# Reshaping a nanobody against HxsD

The surface this nanobody covers on HxsD, a His-Xaa-Ser system protein from Vibrio, is made of helices and an adjoining loop, with charged side chains set among hydrophobic ones. All structures and binding effects here come from computation, not measurement.

Target sequence: MDVNTSPLSFDAKIYSKDALLKASYDLAKYAVFSISMKGSDLLVSIELSSPSTNYHQLCNEFRTVVNDHELRLTIDQQTRAIKETIISAALSEAGVE

Starting nanobody: QVQLVETGGGLVQAGGSLRLSCAASGRSLSRFNLAWFRQAPGTEREFVALIERDGDTNYADSVKGRFVISRDNDKNMAYLQMNSLKSEDTAIYYCGAEYAVLPRPSRRPAEYDYWGQGTQVTVSS

Structure prediction before any mutation:
Amino acid sequence: MDVNTSPLSFDAKIYSKDALLKASYDLAKYAVFSISMKGSDLLVSIELSSPSTNYHQLCNEFRTVVNDHELRLTIDQQTRAIKETIISAALSEAGVE
Amino acid sequence: QVQLVETGGGLVQAGGSLRLSCAASGRSLSRFNLAWFRQAPGTEREFVALIERDGDTNYADSVKGRFVISRDNDKNMAYLQMNSLKSEDTAIYYCGAEYAVLPRPSRRPAEYDYWGQGTQVTVSS
């Protein structure tokens, strides 16, 4: 079984390219990550940079880091909407329009 | 993406004790292996102790039985309890974090992904 040539697959309706790129950056020391699209899937090919890195552990950590970045993106979107509402309300009270 | 800050260093008499703390922000430490390293002037950074994600620990021979590493994932903290201190323990102590992507946790500083700024420990005779 050739574990190092099997790409990871992410449903593009659920996962964003931005989260995949951020996770690739965080783990760049351990591997080269190549992102491509096939149909409705985002594919990530992993080429290890060091023979001491465990491929299975790296794949598990990559998925975990991707999920962490997706959560942060969701929180950022929610927080920005709240901040915009608070700023807009404050400007209306101060008469800045 | 992870910021580490060490505290608890200071001056202590030989035979005394000191507890170092490592606080993390930005991301949970729960996914990392954590370690303490130290560096005396004119030397390279030297492994002291590590603690894996599952709580398993490993120590340099020079500190076995005297130092205890621990972690508190709920508080996002790591600790190093140092007992029976000797003058040769004088150094800057660094907290490090590594992704768990190696077959074994590393004792090599080069394999750690994030570092704190360090805290000075000085042991007087």

Residues are numbered sequentially along each chain, not by an antibody scheme. Each mutant is made from, and compared with, the template: the best nanobody so far.

## 1. R31S+V101S

Binder Arg31 in CDR1 rests against target Thr64. Val101 in CDR3 nestles among target Tyr30, Thr53, Leu58 and Glu61, sharing a backbone hydrogen bond with Asn54. How does R31S+V101S affect binding strength?

Prediction: Binding strength decreases, and no reliable pose emerges. Small, polar serines probably give up useful packing, though the two effects cannot be separated.

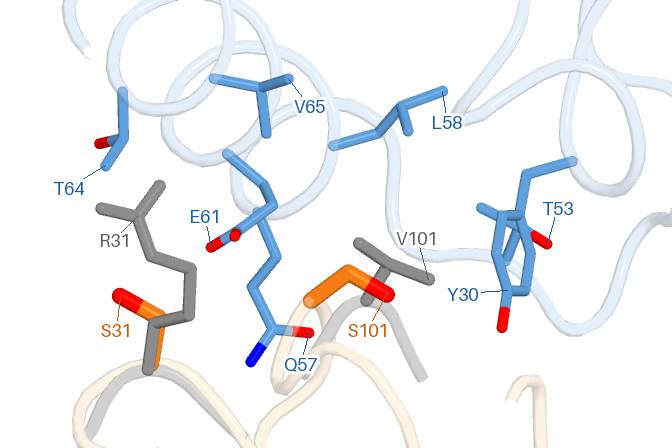
R31S+V101S laid onto the template's pose, with old side chains gray, new ones orange, and target residues including Tyr30, Leu58 and Thr64 blue. Only one of the repeated predictions is pictured each time, with dashes for its possible hydrogen bonds; the text goes by what most predictions agree on, which may be fewer bonds.

## 2. R27A+V101M+D113Y

Binder Arg27 in CDR1 forms salt bridges with target Asp26 and Asp68. In CDR3, Val101 touches target Tyr30, while Asp113 pairs with target Lys29 and both hydrogen-bonds to and leans on Tyr30. Does R27A+V101M+D113Y enhance binding?

Prediction: No, it reduces binding. The binder's placement becomes uncertain, plausibly because two charges that complement the target are gone.

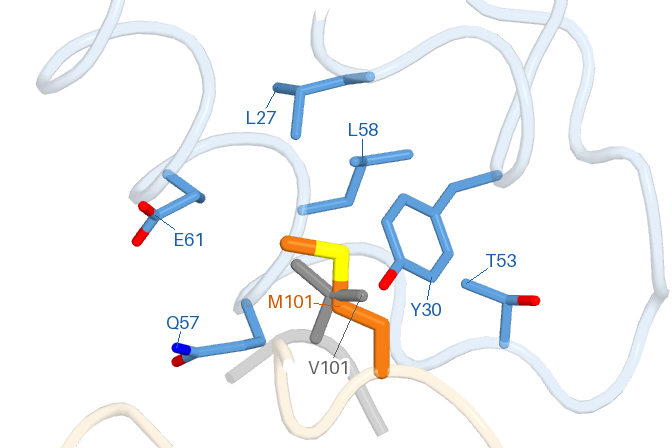
V101M beside target Tyr30, Thr53, Leu58 and Glu61.

## 3. N58D+R104E+A110S

Binder Asn58 (CDR2) and Arg104 (CDR3) make no lasting target contact, while Ala110 (CDR3) hydrogen-bonds through its backbone to target Lys29. In what direction, if any, does N58D+R104E+A110S move binding?

Prediction: It stays about level, and the template is kept. Ser110 retains the bond, which needs no particular side chain. Binder Gln1 and Arg31 gain hydrogen bonds to target Asp26 and Thr64, respectively, without evident benefit.

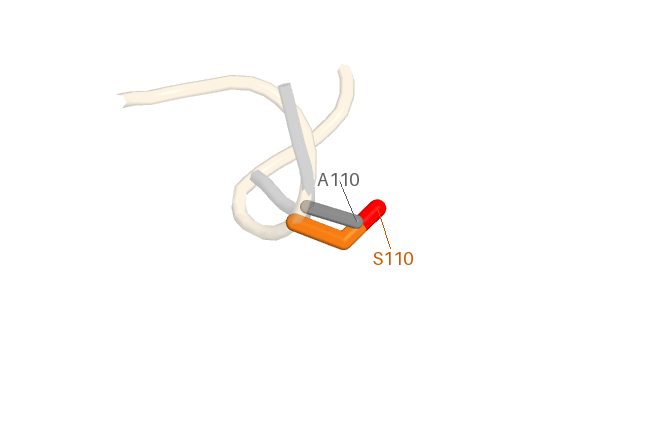
A110S, with no target residue near enough to draw.

## 4. Y99S+P103H

In CDR3, Tyr99 lies against target Leu27, Tyr30 and Glu61, and Pro103 grazes target Ser52 and Gln57. Would Y99S+P103H outcompete the template?

Prediction: No, plausibly it would lose. No convincing complex forms. Losing the broad aromatic ring is a likely cause, although His103 may contribute.

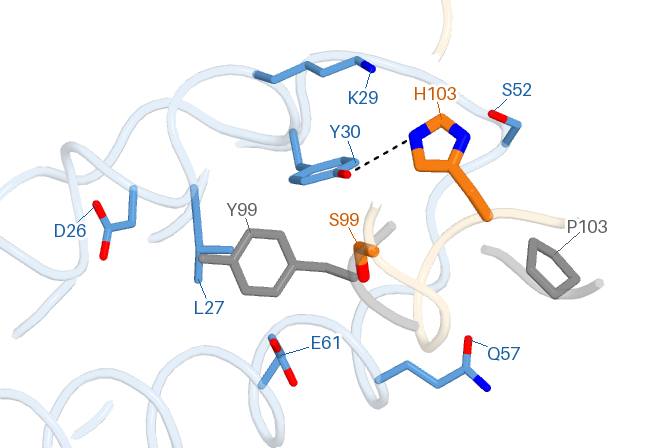
Y99S+P103H with target Leu27, Tyr30, Ser52 and Gln57.

## 5. R53Y+V101F+E111F

Binder Arg53 in CDR2 forms a salt bridge with target Glu61, which Val101 also touches. The backbone of Glu111 in CDR3 bonds to target Lys29. Does R53Y+V101F+E111F make the binder less sticky?

Prediction: Yes, less sticky, with no well-defined pose. Tyrosine cannot replace the positive charge, and phenylalanine may crowd the space that valine fills.

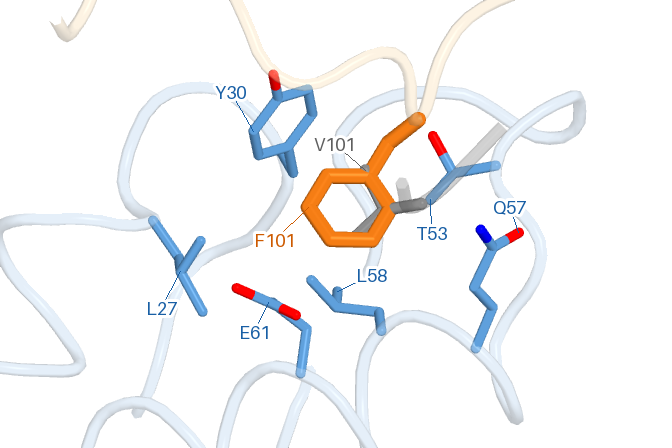
V101F near target Tyr30, Leu58 and Glu61.

## 6. G26T+L102I+D113K

The backbone of Gly26 in CDR1 bonds to target Arg72. In CDR3, Leu102 brushes target Ser52, Thr53 and Gln57, and Asp113 pairs with target Lys29. Does G26T+L102I+D113K hurt or help binding?

Prediction: It hurts. The new contacts are unresolved, but binder Lys113 would presumably repel the lysine that aspartate attracts.

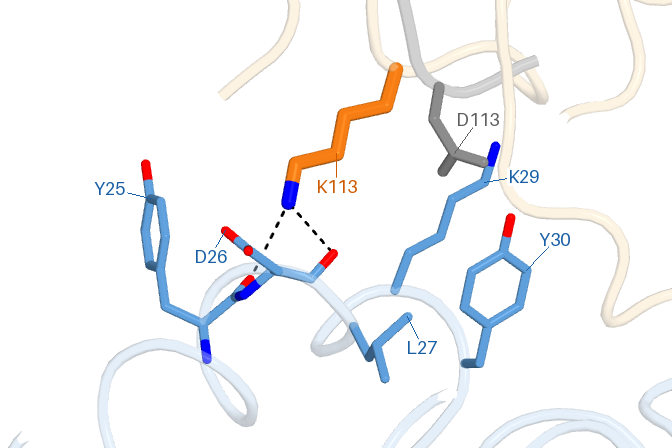
D113K beside target Asp26, Lys29 and Tyr30.

## 7. E52S+E111G

Binder Glu52 in CDR2 has no persistent target contact, and Glu111 reaches target Lys29 through its backbone. What is the impact of E52S+E111G on binding strength?

Prediction: Binding strength increases, and this mutant becomes the template. Gly111 keeps the backbone bond, binder Ser52 still lacks a steady partner, and Leu102 now settles against target Thr53. Shedding negative charge may suit this partly acidic surface, or glycine may let CDR3 adjust. Neither mutation can be credited alone.

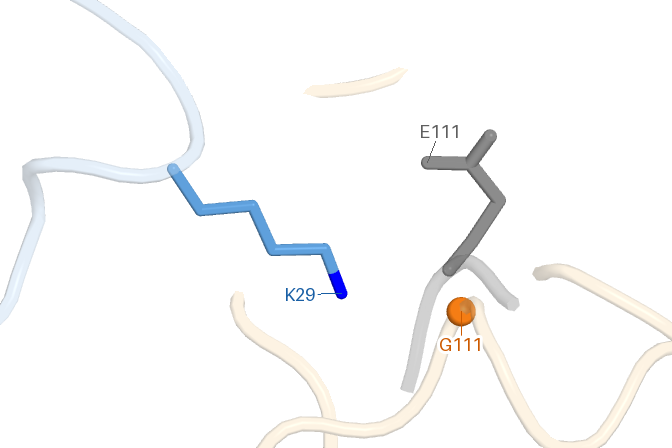
E111G beside target Lys29.

## 8. E98A

Binder Glu98 in CDR3 precedes Tyr99 but has no regular contact with the target. Does E98A enhance binding?

Prediction: Yes, it enhances binding, and E98A joins the template. Ala98 has no steady partner either, but the backbone of binder Tyr112 gains a hydrogen bond to target Lys29, while Pro103 loses its packing against target Ser52. The benefit seems indirect, perhaps from a shifted loop or reduced negative charge.

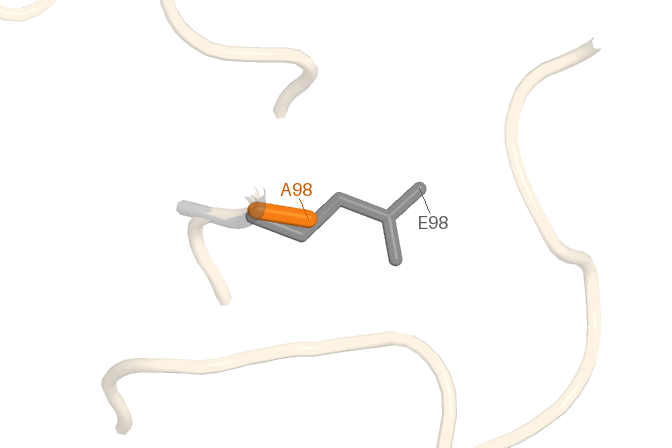
E98A, with no target residue close enough to show.

## 9. L102Q+Y112Q

In the template's CDR3, Leu102 and Tyr112 make backbone hydrogen bonds to target Gln57 and Lys29, respectively. Which way, if any, does L102Q+Y112Q move binding?

Prediction: Sharply downward, with no dependable pose. Glutamine could make both backbone bonds, so those contacts do not explain the drop. The original, more hydrophobic side chains may support the loop's shape.

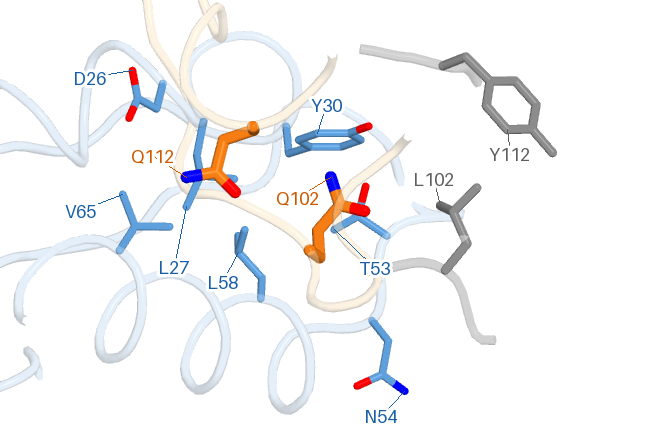
L102Q+Y112Q laid onto the template's pose, with target Tyr30, Thr53 and Asn54.

## 10. R53P+Y99N+D113V

Binder Arg53 and Asp113 pair with target Glu61 and Lys29, respectively, while Tyr99 covers target Leu27 and Tyr30. Would R53P+Y99N+D113V outcompete the template?

Prediction: No, plausibly it would lose by a wide margin. The binder cannot be placed with confidence, probably because both salt bridges and the aromatic packing disappear together.

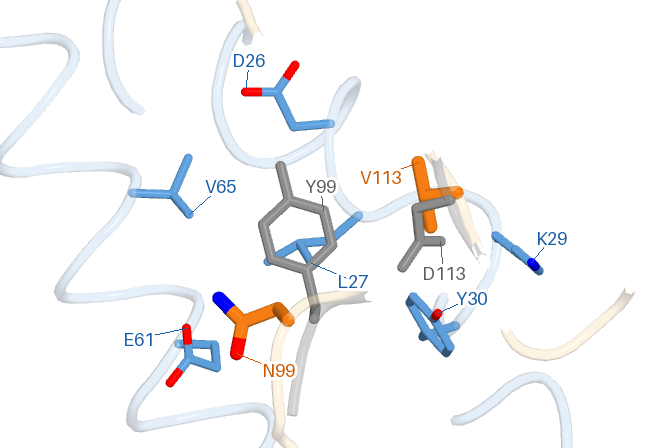
Y99N+D113V overlaid on the template's pose, near target Leu27, Lys29 and Tyr30.

## 11. R31F+Y112E

Binder Arg31 now forms a salt bridge with target Glu61 besides touching Thr64, and the backbone of Tyr112 holds target Lys29. Is the binder less sticky with R31F+Y112E?

Prediction: Yes, far less sticky, and its pose is unsettled. Phenylalanine offers packing but no charge for target Glu61, and Glu112 may add unwelcome negative charge.

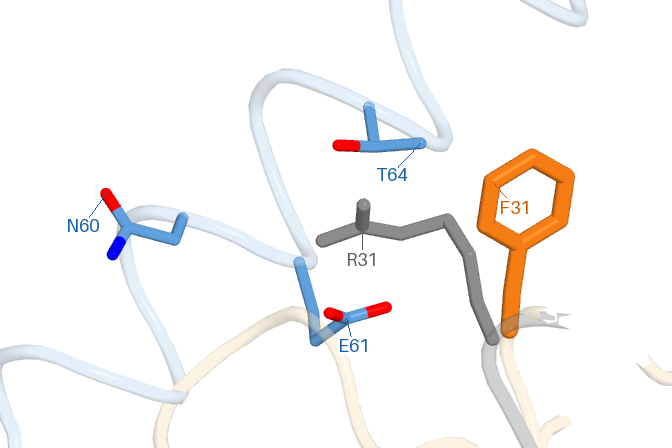
R31F laid onto the template's pose, by target Asn60, Glu61 and Thr64.

## 12. R27W+A110W+Y112Q

Binder Arg27 pairs with target Asp68 but also lies near the like-charged Arg72. Binder Ala110 and Tyr112 offer their backbones to target Lys29. Does R27W+A110W+Y112Q help or hurt?

Prediction: It hurts badly, leaving no trustworthy pose. The lost salt bridge and two bulky tryptophans may outweigh any relief from repulsion.

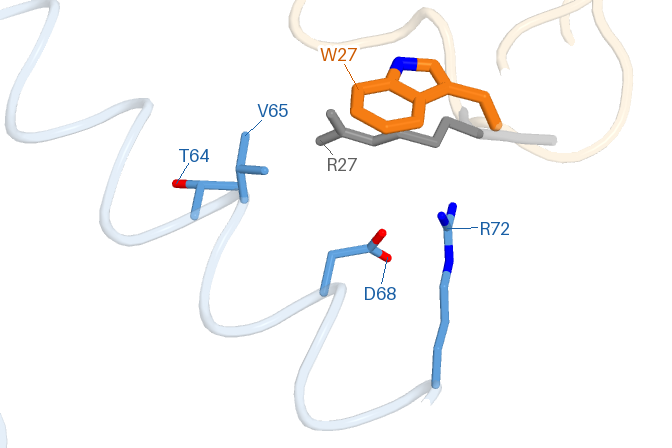
R27W overlaid on the template's pose, near target Asp68 and Arg72.

## 13. A110D+Y112D+D113E

Binder Ala110, Tyr112 and Asp113 converge on target Lys29, the first two by backbone bonds and the third by a salt bridge. What does A110D+Y112D+D113E do to binding strength?

Prediction: Binding strength decreases greatly, with no clear bound arrangement. Glu113 keeps the charge but may reach too far, and the clustered acids may repel one another.

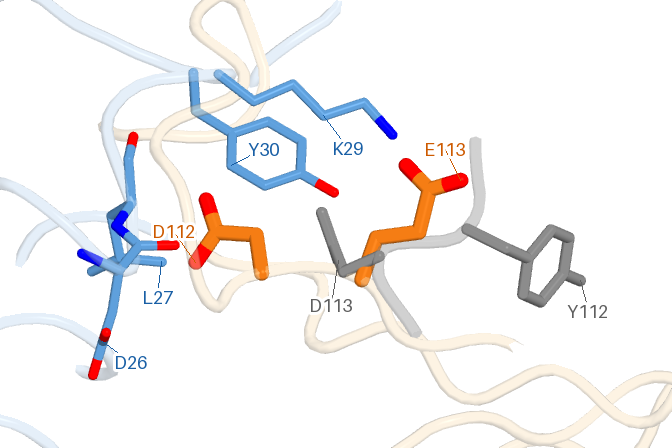
Y112D+D113E laid onto the template's pose, with target Asp26, Lys29 and Tyr30.

## 14. D113Y

Binder Asp113 engages target Lys29 by charge and Tyr30 by hydrogen bonding and packing. Does D113Y alone enhance binding?

Prediction: No, it greatly reduces binding, and no reliable pose remains. Here the loss belongs to one position. A large neutral ring apparently cannot serve both target residues as the short carboxylate does.

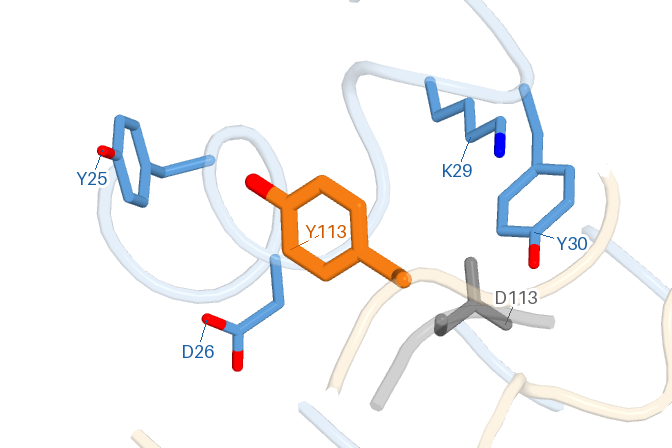
D113Y beside target Tyr25, Lys29 and Tyr30.

## 15. R31Y+Y112H+D113G

Binder Arg31 contacts target Glu61 and Thr64, while Tyr112 and Asp113 both hold target Lys29. In what direction, if any, does R31Y+Y112H+D113G shift binding?

Prediction: Steeply downward. The new contacts are uncertain, but removing two salt bridges could account for the fall without any harm from His112.

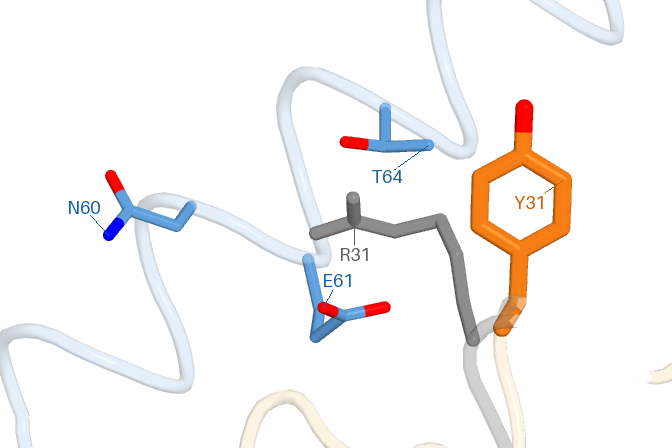
R31Y overlaid on the template's pose, by target Glu61 and Thr64.

## 16. A100S+D113S

The backbone of Ala100 in CDR3 bonds to target Gln57, and Asp113 bridges target Lys29 and Tyr30. Would A100S+D113S beat the template to the target?

Prediction: No, plausibly it would lose heavily, and its placement is unresolved. Ser100 could keep a backbone bond, so the missing charge at 113 is the likelier cause.

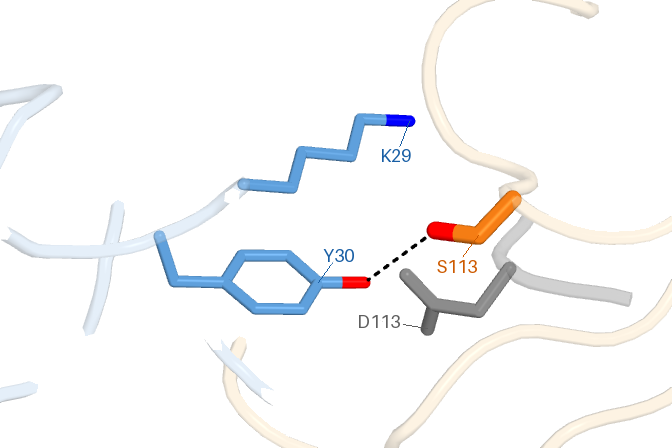
D113S beside target Lys29 and Tyr30.

## 17. P103I+A110E+Y112H

Binder Pro103 only skims target Ser52, Asn54 and Gln57, while Ala110 and Tyr112 make backbone bonds to target Lys29. Does P103I+A110E+Y112H leave the binder less sticky?

Prediction: No, it becomes stickier and takes over as the template. Ile103 fits against target Ser52 and Asn54 and bonds backbone to backbone with Ser52. Glu110 and His112 keep their bonds to target Lys29. Binder Leu102 gains packing with target Tyr30, while Val101 loses it with target Thr53.

Unlike proline, isoleucine has a backbone NH to donate, which may explain the gain, though no mutant isolates it.

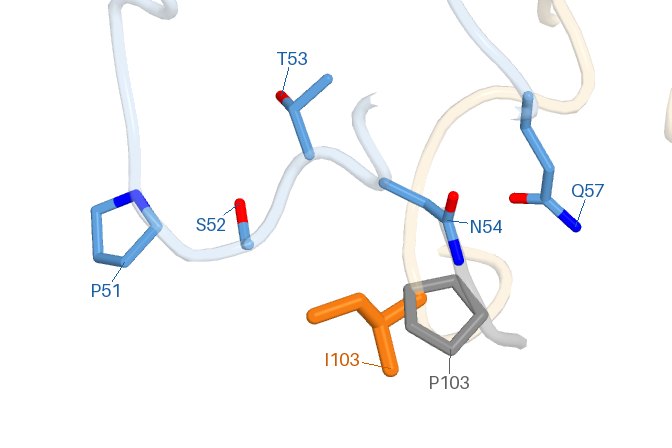
P103I beside target Ser52, Thr53 and Asn54.

## The resulting design

The best design is mutant 17, which carries E52S+E98A+P103I+A110E+E111G+Y112H. It is predicted to bind far better than the starting nanobody, with a confidently modelled interface.

Final sequence: QVQLVETGGGLVQAGGSLRLSCAASGRSLSRFNLAWFRQAPGTEREFVALISRDGDTNYADSVKGRFVISRDNDKNMAYLQMNSLKSEDTAIYYCGAAYAVLIRPSRRPEGHDYWGQGTQVTVSS

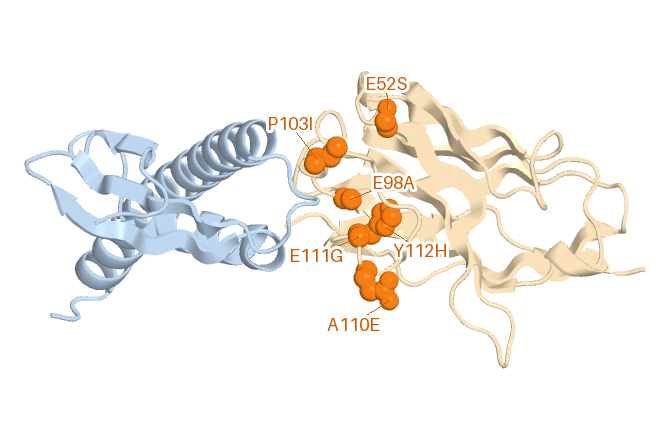
The whole final complex, with the target pale blue, the binder pale orange, and side chains that differ from the start as orange spheres.

## What HxsD wants from a binder

The predictions favor a short acid at binder position 113, facing target Lys29 and Tyr30. Every mutant replacing Asp113 fares worse, although only D113Y tests it alone. Binder positions 110 and 112 hold the same lysine through their backbones and accept some substitutions, including glutamate and histidine, respectively.

They also favor hydrophobic CDR3 side chains around target Leu27, Tyr30 and Leu58: an aromatic at 99, a compact valine at 101 and leucine at 102, with isoleucine at 103 along the target's loop. Binder arginines at 27, 31 and 53 complement target Asp26, Asp68 and Glu61. These preferences rest on combined mutations and are less certain.

Away from direct contact, the predictions prefer alanine to glutamate at binder position 98, and they favor E52S+E111G as a pair. They argue against removing the salt bridges, trading the hydrophobic core of the interface for small polar residues, or putting bulky aromatics in place of Val101 or Asp113.